Fitting a nanobody to an ArsR-type protein

How do you grip a surface where opposite charges sit side by side, among proline rings and an aromatic side chain? That is the problem posed by this site on an HTH arsR-type domain-containing protein from Pseudomonadota. Our binder is a nanobody. All the complexes here are computer models, and the binding outcomes are predictions drawn from them rather than measurements.

The target sequence is: MDEIHAVSALSALAQTSRLQVFRLLVRNGPAGLAAGDIAQKLAIPHNTLSTHLAILTRAGLLDSTRFGRSIVYRIDPEGIQQLLNHLIQDCCNGKPELCGPLLSSPSARRRTATT

The starting nanobody is: QVQLAETGGGLVQPGGARTLSCAASESSIKIAFMGWYRQAPGKPRELVAEIFSSGLELYGDSLKGRFTISRDNAANTVNLQMNNLAPEDTALYYCNAKITEGDEKRRYWGQGTQVTVSS

Folding the sequences together gives this model.
């Protein structure tokens, strides 16, 4: 993930409703939620939610799947991983042990691949 | 244009096992993830399993650890091992893939393969 894409992702999260949507979908898990269910759970108007979902999806933070007239949203775990890697490795001077459990470094996992 | 080919469907007895396979038509494509969804008649579609290029595996909540997804990167193929099958697993199983094409990611679906669990 380059800096422009990282700024886009951070900007997408820098709004109260969008952060609430994002965290709801993290807790919900990989099956996702339809837009109507998200609107109901968060008490957000459908037109406003539709805009928030579009922003989060375009930023690479959500994935969507269409079933006829229904769209189901979930987190994009690859998008989250790329953003965290950008923030943590650069901030921690490339030493993932300083950032605790937030970082899974390939160098930290080298021995689990058994040589 | 990418095509997804499912194989391995069919009739199986309760308690049995089955492996579904899905292959992408082009070997030079960049696949972000591949996986399986299923839909029983009159039911909403549900996630079965997905595997990402990173090796991350995601499973639907209703599977209770009976299914395992794996990927053969050399063949752009994913396999779904289904164990201890029950009548509620009867569904049309769809392969899906999300493929990176330049700066965009596009989702593709297979035609589906039927798995029927009955004695």
């Amino acid at each position: 993930m380059d800096e422009i894409h990282a700024v886009s992702a951070l900007s997408a999260l820098a709004q109260t409703s969008r952060l609430q949507v994002f965290r709801l979908l993290v807790r919900n898990g990989p099956a996702g939620l339809a837009a109507g269910d998200i609107a109901q759970k968060l008490a957000i108007p459908h037109n406003t939610l539709s805009t928030h979902l579009a922003i989060l999806t375009r930023a690479g933070l959500l994935d969507s799947t269409r079933f006829g007239r229904s769209i189901v949203y979930r987190i994009d775990p690859e998008g989250i991983q790329q953003l965290l890697n950008h923030l943590i490795q650069d901030c921690c001077n490339g030493k993932p042990e300083l950032c605790g459990p937030l970082l899974s470094s390939p160098s930290a996992r080298r021995r689990t691949a058994t040589t | 244009q990418v095509q997804l080919a499912e194989t391995g469907g069919g009739l199986v007895q309760p308690g049995g096992a089955r492996t579904l396979s899905c292959a992408a038509s082009e070997s030079s494509i960049k696949i972000a993830f591949m996986g399986w969804y299923r839909q029983a008649p009159g039911k909403p579609r549900e996630l079965v399993a997905e595997i990402f290029s990173s090796g991350l595996e995601l499973y639907g909540d209703s599977l209770k650890g009976r299914f395992t997804i794996s990927r053969d990167n050399a063949a752009n193929t994913v396999n779904l091992q289904m164990n201890n099958l029950a009548p509620e697993d009867t569904a049309l199983y769809y392969c899906n893939a999300k493929i990176t094409e330049g700066d965009e990611k596009r989702r593709y679906w297979g035609q589906g393969t039927q798995v029927t669990v009955s004695s």

Numbering runs sequentially along each chain, not by an antibody scheme. The target's strands present Asp63, Thr65, Phe67 and Arg74, a helix presents Pro77 and Glu78, and loops add Pro30 and Asp76. The nanobody's CDR3 meets Asp63 and Thr65, its framework covers Phe67, and its CDR2 reaches Arg74, both prolines and Glu78. Each variant is compared with the baseline, the best design so far.

We begin with L58E, K98E and R107H, and their predicted consequence is a large loss of binding. The model cannot place this variant with confidence. In the baseline, CDR2's Leu58 rests on target Pro30, while CDR3's Lys98 and Arg107 form salt bridges with target Asp63. Swapping those bases for an acid and a mostly neutral histidine plausibly spoils the charge match, though the changes cannot be separated.

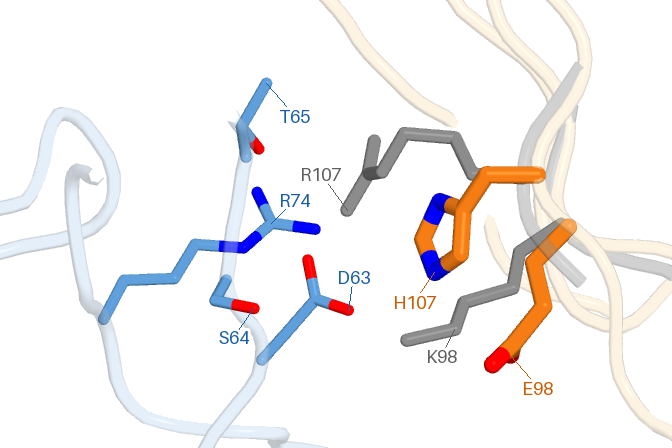
R107H and K98E are laid onto the earlier design's pose near target Asp63, Thr65 and Arg74, with old side chains gray, new ones orange and target residues blue. Only one of the repeated predictions is pictured each time, with dashes for its possible hydrogen bonds; the text follows the consensus of the predictions, so the two can differ.

For F52Y, the predicted outcome is a gain of affinity. Phe52 in CDR2 packs against target Pro77 and Glu78. Tyrosine keeps that packing and adds a hydrogen bond to target Arg74, which apparently outweighs the loss of the bond from binder Ser53 to Glu78. Tyr52 joins the baseline.

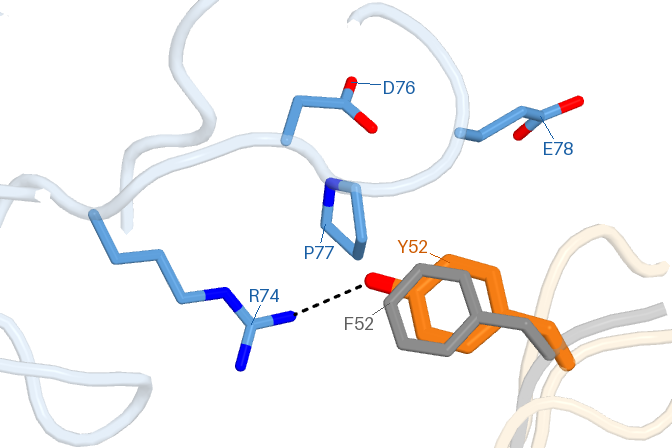
F52Y is shown with target Arg74, Asp76, Pro77 and Glu78.

Against this baseline, E50W, L56E and K98T likely lose by a wide margin. No reliable pose emerges. The changes remove binder Glu50's salt bridge to target Arg74, put a charge where Leu56 lay against target Pro77, and take Lys98 away from target Asp63. Any of these could be costly.

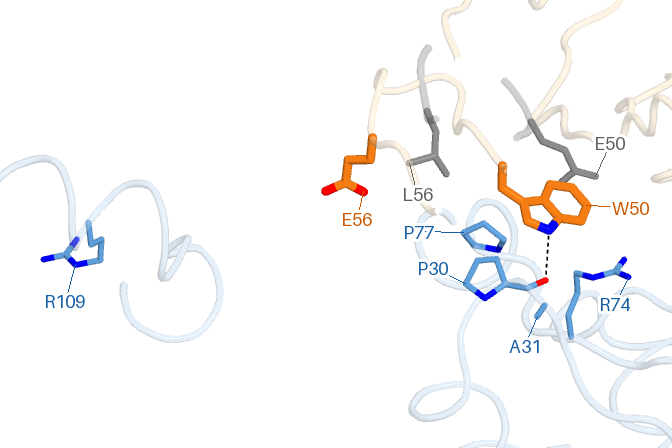
E50W and L56E appear with target Pro30, Arg74 and Pro77.

My read on G55R with R107S is a probable loss in affinity. CDR2 position 55 has no lasting target contact either way. Serine at 107, however, gives up arginine's salt bridge to target Asp63 and its hydrogen bond and packing with Thr65. That seems the likelier cause, and a new bond from binder Lys98 to the backbone of target Ser64 does not make up for it.

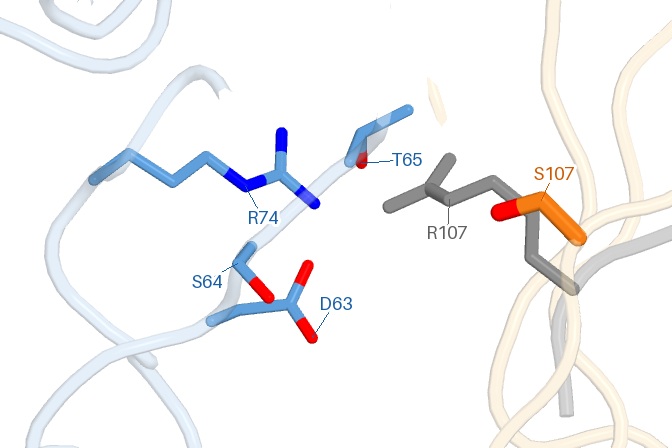
R107S is shown beside target Asp63, Ser64, Thr65 and Arg74.

Once K30D is in the sequence, affinity is expected to stay about the same. Neither lysine nor aspartate at this CDR1 position holds on to the target, which presumably explains why a charge reversal passes unnoticed. The baseline stays.

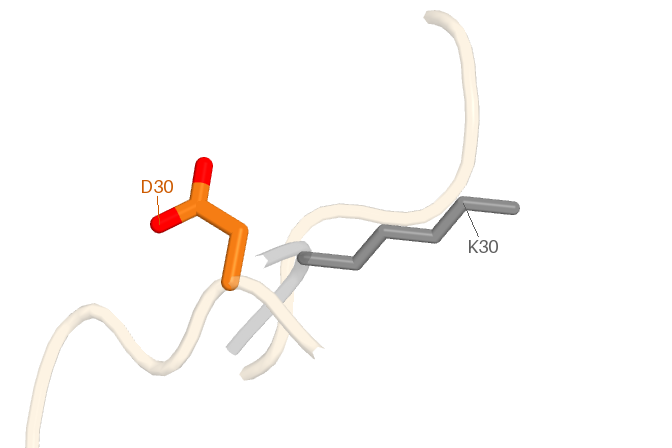
K30D is shown with no target residue close enough to draw.

Next come L56I and E101R, and the modelled consequence is a gain. Leu56 packs on target Pro77, and isoleucine, branching closer to the backbone, touches Glu78 as well. CDR3 position 101 makes no steady contact before or after. Better packing is a reasonable explanation, but a longer-range charge effect is also possible. Both changes enter the baseline.

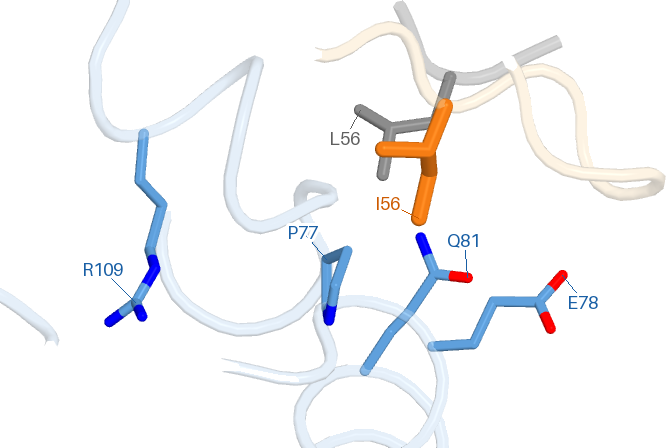
L56I sits among target Pro77, Glu78 and Gln81.

For S53N with K98H, the prediction is a large loss of affinity. Binder Ser53 only grazes target Glu78, so asparagine has little contact to give up. Histidine at 98 still hydrogen-bonds to target Asp63, but the salt bridge is gone. I infer that this acid prefers a full positive charge.

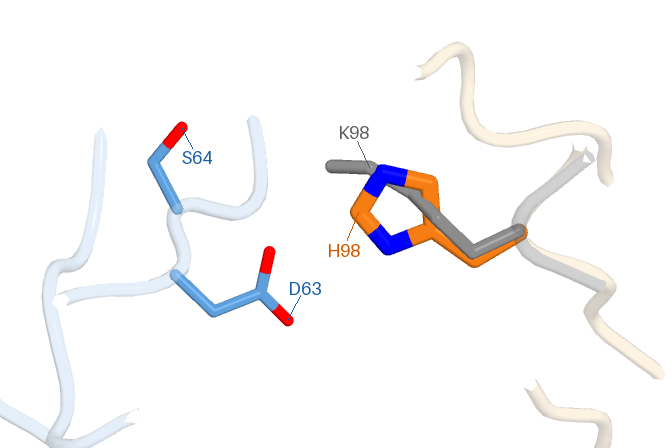
K98H is shown with target Asp63 and Ser64.

Set against the baseline, F33Y, Y52A and K98H likely lose heavily. CDR1 position 33 leaves its packing on target Asp63 to hydrogen-bond with Asp76 and the Glu78 backbone. Alanine at 52 loses the bond to target Arg74 and nearly all the ring's packing, and His98 again lacks the salt bridge. Binder Ser54 also drops its backbone bond to Glu78. The new bonds seem a poor trade.

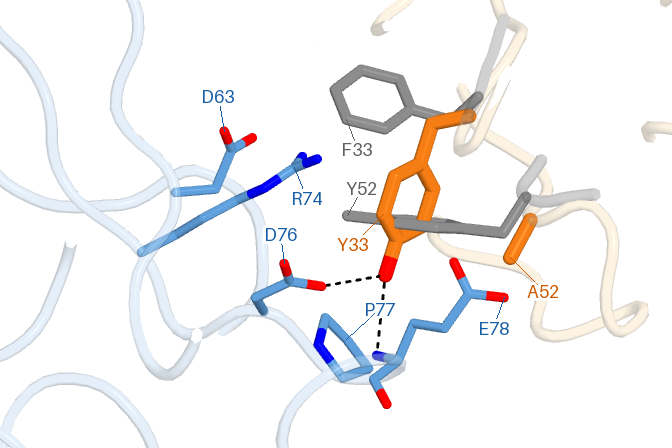
F33Y and Y52A appear with target Asp63, Arg74, Asp76, Pro77 and Glu78.

I read F33N, S54K and L58V as probably making no real difference. Asn33 replaces packing on target Asp63 with a hydrogen bond. Lys54 keeps the backbone bond and packing with target Glu78 but loses serine's side-chain bond. Val58 still reaches target Pro30, though not Pro77. Binder Tyr52 lets go of target Arg74, while framework Tyr37 picks up Arg74 and Thr65. Gains and losses may simply cancel, and nothing is carried forward.

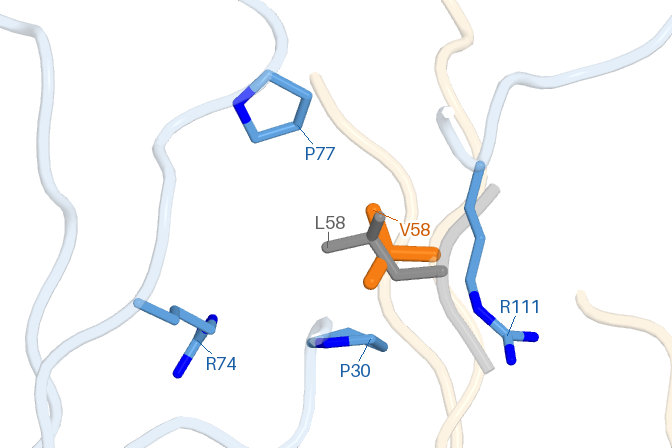
L58V is shown near target Pro30, Arg74 and Pro77.

With Y52F, I56L and I99V in place, affinity is predicted to be lower. Phe52 keeps its packing but has no hydroxyl for target Arg74, and Leu56 loses touch with target Glu78. CDR3 position 99 has no steady contact in either form. Binder Lys105 finds a salt bridge to target Asp76, apparently too little to offset the reversions.

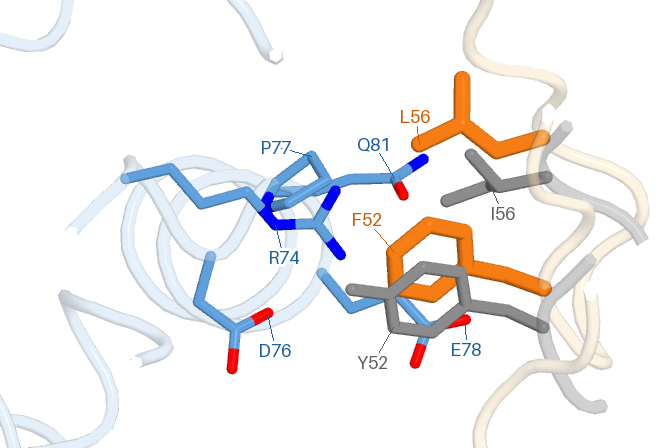
Y52F and I56L are shown with target Arg74, Pro77 and Glu78.

Now take Y52R with I56L, where the computed consequence is a loss. Arg52 forms salt bridges with target Asp76 and Glu78, but it also puts a positive charge beside Arg74, where tyrosine offered a hydrogen bond. Leu56 packs only on target Pro77, and binder Phe33, Ser54 and Leu58 each lose contact too. On a surface of mixed charge, pairing with the acids may mean repelling their neighbour.

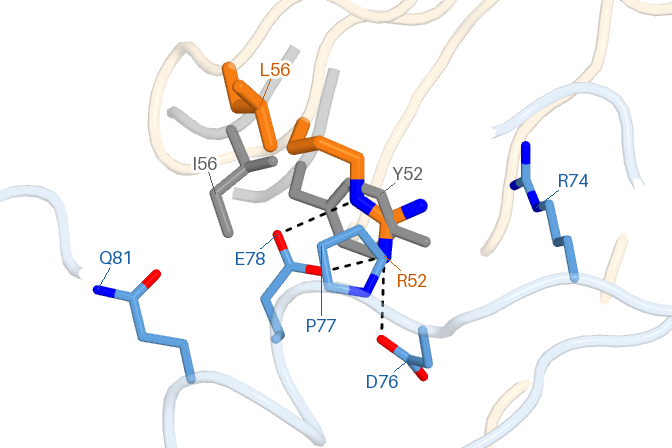
Y52R and I56L appear beside target Arg74, Asp76, Pro77 and Glu78.

For F33Y, I56F and Y59K, the predicted result is reduced affinity. Tyr33 adds hydrogen bonds to target Asp63 and Arg74, but binder Tyr52 loses its own bond to Arg74, and Ser54 its backbone bond to target Glu78. Phe56 packs on target Pro77 without reaching Glu78, while CDR2 position 59 just brushes target Pro30 either way. The bulkier ring at 56 may unsettle the loop.

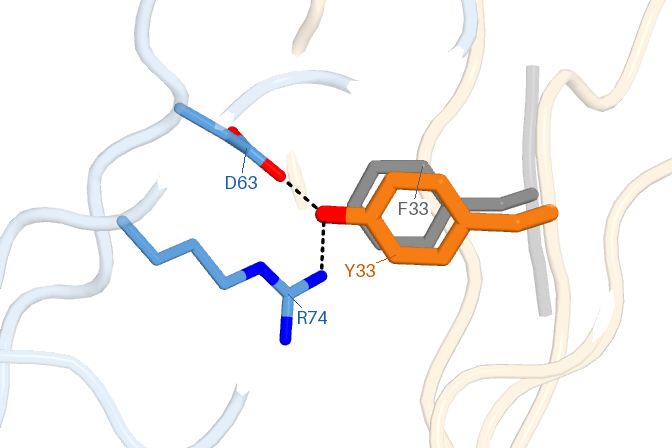
F33Y is shown with target Asp63 and Arg74.

Compared with the baseline, Y52F with I56L likely loses by a long way. Both residues now pack only on target Pro77, and the bond to Arg74 is gone. Binder Ser54 loses its bonds to target Glu78, and Phe33 leaves target Asp63. The drop is larger than when I99V accompanied this pair, perhaps because binder Lys105 gains no salt bridge here, though valine's own contacts explain nothing.

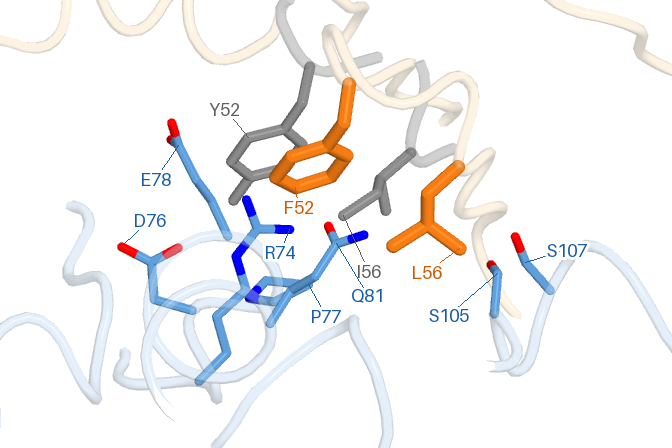
Y52F and I56L are drawn with target Arg74, Pro77, Glu78 and Gln81.

My read on Y59L with K98Y is probably a large loss in affinity. The model finds no convincing placement. Binder Tyr59 hardly meets target Pro30, so suspicion falls on Lys98, whose salt bridge to target Asp63 a neutral tyrosine cannot replace.

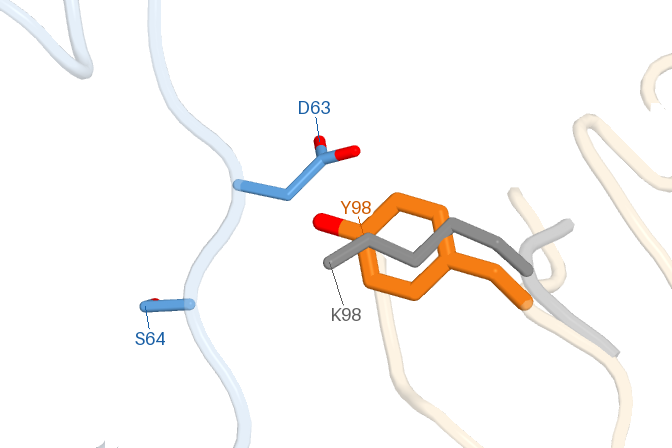
K98Y is shown near target Asp63 and Ser64.

Once F33Y is in the sequence by itself, predicted affinity is essentially unchanged. The ring still packs on target Asp63, and the hydroxyl adds a hydrogen bond, perhaps worth no more than the bonds to water it replaces. This suggests that the earlier losses involving F33Y owe more to its companions. The baseline keeps Phe33.

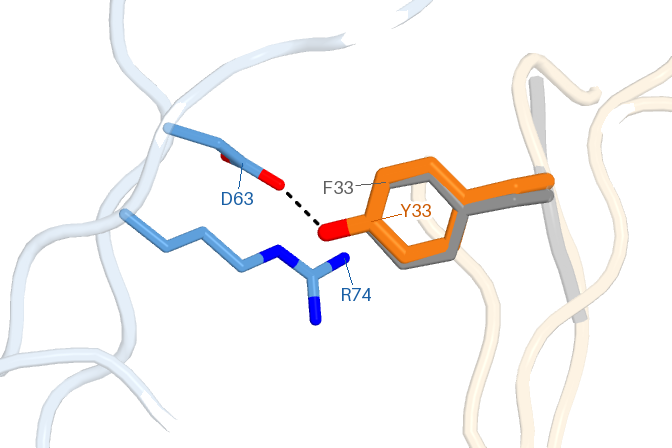
F33Y, made alone, appears with target Asp63 and Arg74.

Then we have Y52N with Y59L, and the predicted consequence is a large loss. Again there is no trustworthy pose. Asparagine is polar, but probably too small to cover target Pro77 and Glu78 and reach Arg74 as Tyr52 does. Y59L appears in both of these poorly placed variants, so it may contribute despite its position's slight contact.

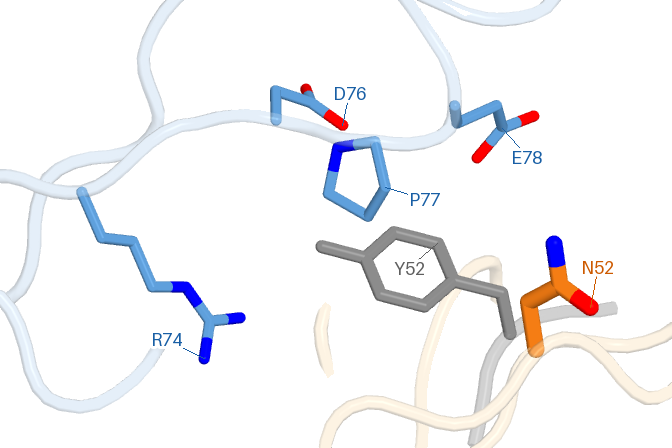
Y52N is shown with target Arg74, Asp76, Pro77 and Glu78.

For F33W, L58Q and R107E, the forecast is a loss of affinity. The pose shifts. Trp33 hydrogen-bonds to target Asp63 instead of packing on it, and Gln58 still lies against both target prolines. Glu107 keeps target Thr65 and adds a bond to the Arg66 backbone, but cannot form a salt bridge with Asp63. Binder Tyr37 takes over target Arg74 from Tyr52, and Ser53 bonds to target Glu78. The missing salt bridge is my main suspect.

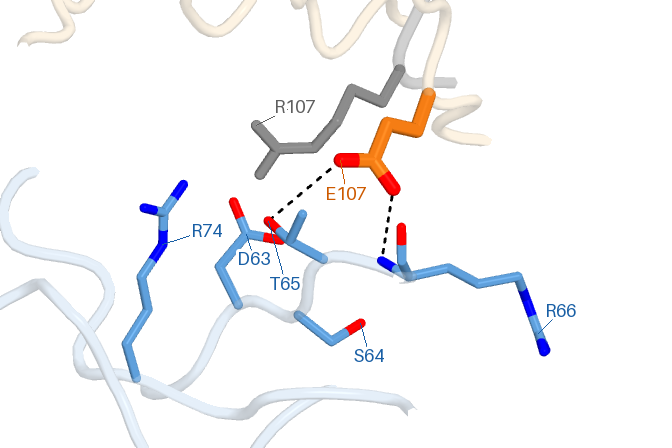
R107E sits among target Asp63, Thr65, Arg66 and Arg74.

Against the baseline, L58S likely loses on binding. Leucine spans target Pro30 and Pro77, while serine reaches only Pro30. Binder Tyr52 also releases target Arg74, although Ser53 gains a bond to target Glu78. This change comes alone, so the cost belongs to position 58. Valine also missed Pro77 in a variant that tied, but it keeps more nonpolar surface and its companions may have compensated.

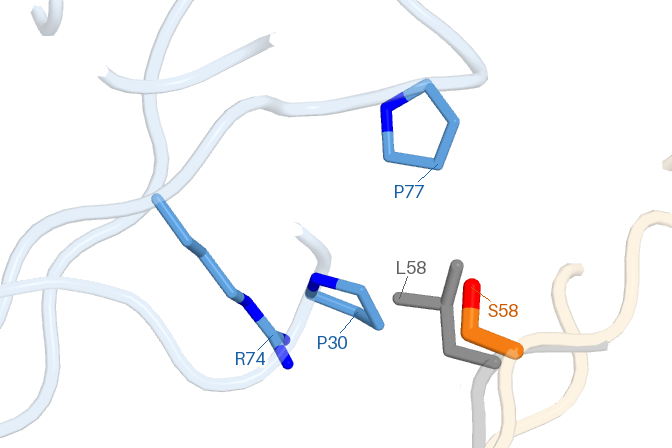
L58S is shown with target Pro30, Arg74 and Pro77.

My read on A32Y, E50D and S53K is a probable gain in affinity. Ala32 in CDR1 has no steady contact, whereas tyrosine hydrogen-bonds to target Asp76 and packs on Asp76 and Glu78. The shorter Asp50 keeps the salt bridge to target Arg74, and Lys53, like serine, only skims Glu78. Binder Arg107 gains a bond to the backbone of target Ser64 and no longer crowds Arg74, while Ile56 slips off Glu78. The new tyrosine is an appealing explanation, but no variant isolates it. All three changes are kept.

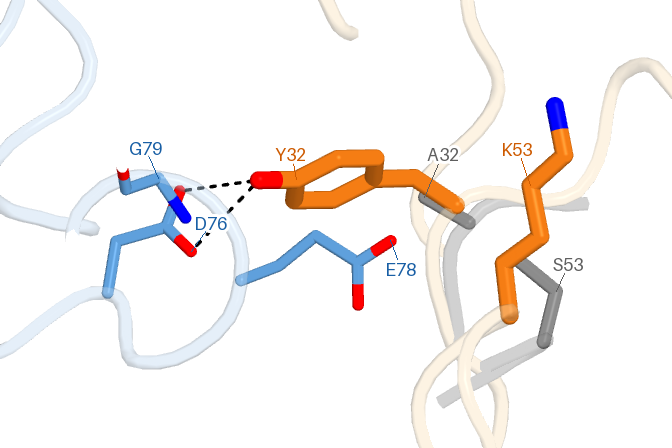
A32Y and S53K appear with target Asp76, Glu78 and Gly79.

That makes this the best design overall, carrying A32Y, E50D, F52Y, S53K, L56I and E101R. It is predicted to bind far better than the start, and its interface is modelled with confidence.

Its sequence is: QVQLAETGGGLVQPGGARTLSCAASESSIKIYFMGWYRQAPGKPRELVADIYKSGIELYGDSLKGRFTISRDNAANTVNLQMNNLAPEDTALYYCNAKITRGDEKRRYWGQGTQVTVSS

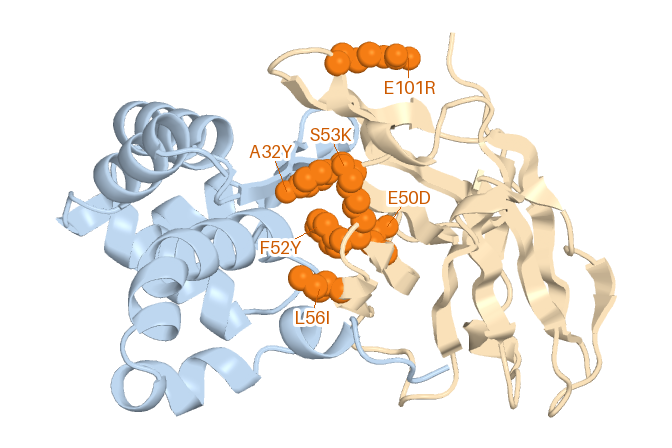
The final complex shows the target in pale blue and the binder in pale orange, with side chains that differ from the start as orange spheres.

So what does this target want? The predictions favor positive side chains at binder positions 98 and 107, lysine and arginine here, facing target Asp63. Every variant replacing either does worse, although each carries other changes too. For target Arg74, they favor an acid at 50 and a tyrosine at 52, whose ring also covers Pro77 and Glu78. They favor branched, nonpolar side chains against the target's prolines, with isoleucine at 56 and leucine at 58, and the best design adds a tyrosine at 32 against Asp76. Framework Tyr37, Arg45 and Trp109 cover target Phe67, but are never varied.

Binder positions 30 and 33 look more forgiving. What the predictions discourage is removing the positive charges opposite Asp63, shrinking position 52 or making it positive beside Arg74, and cutting position 58 down to a small polar residue. Extra hydrogen bonds or salt bridges, by themselves, do not reliably raise predicted affinity on this surface.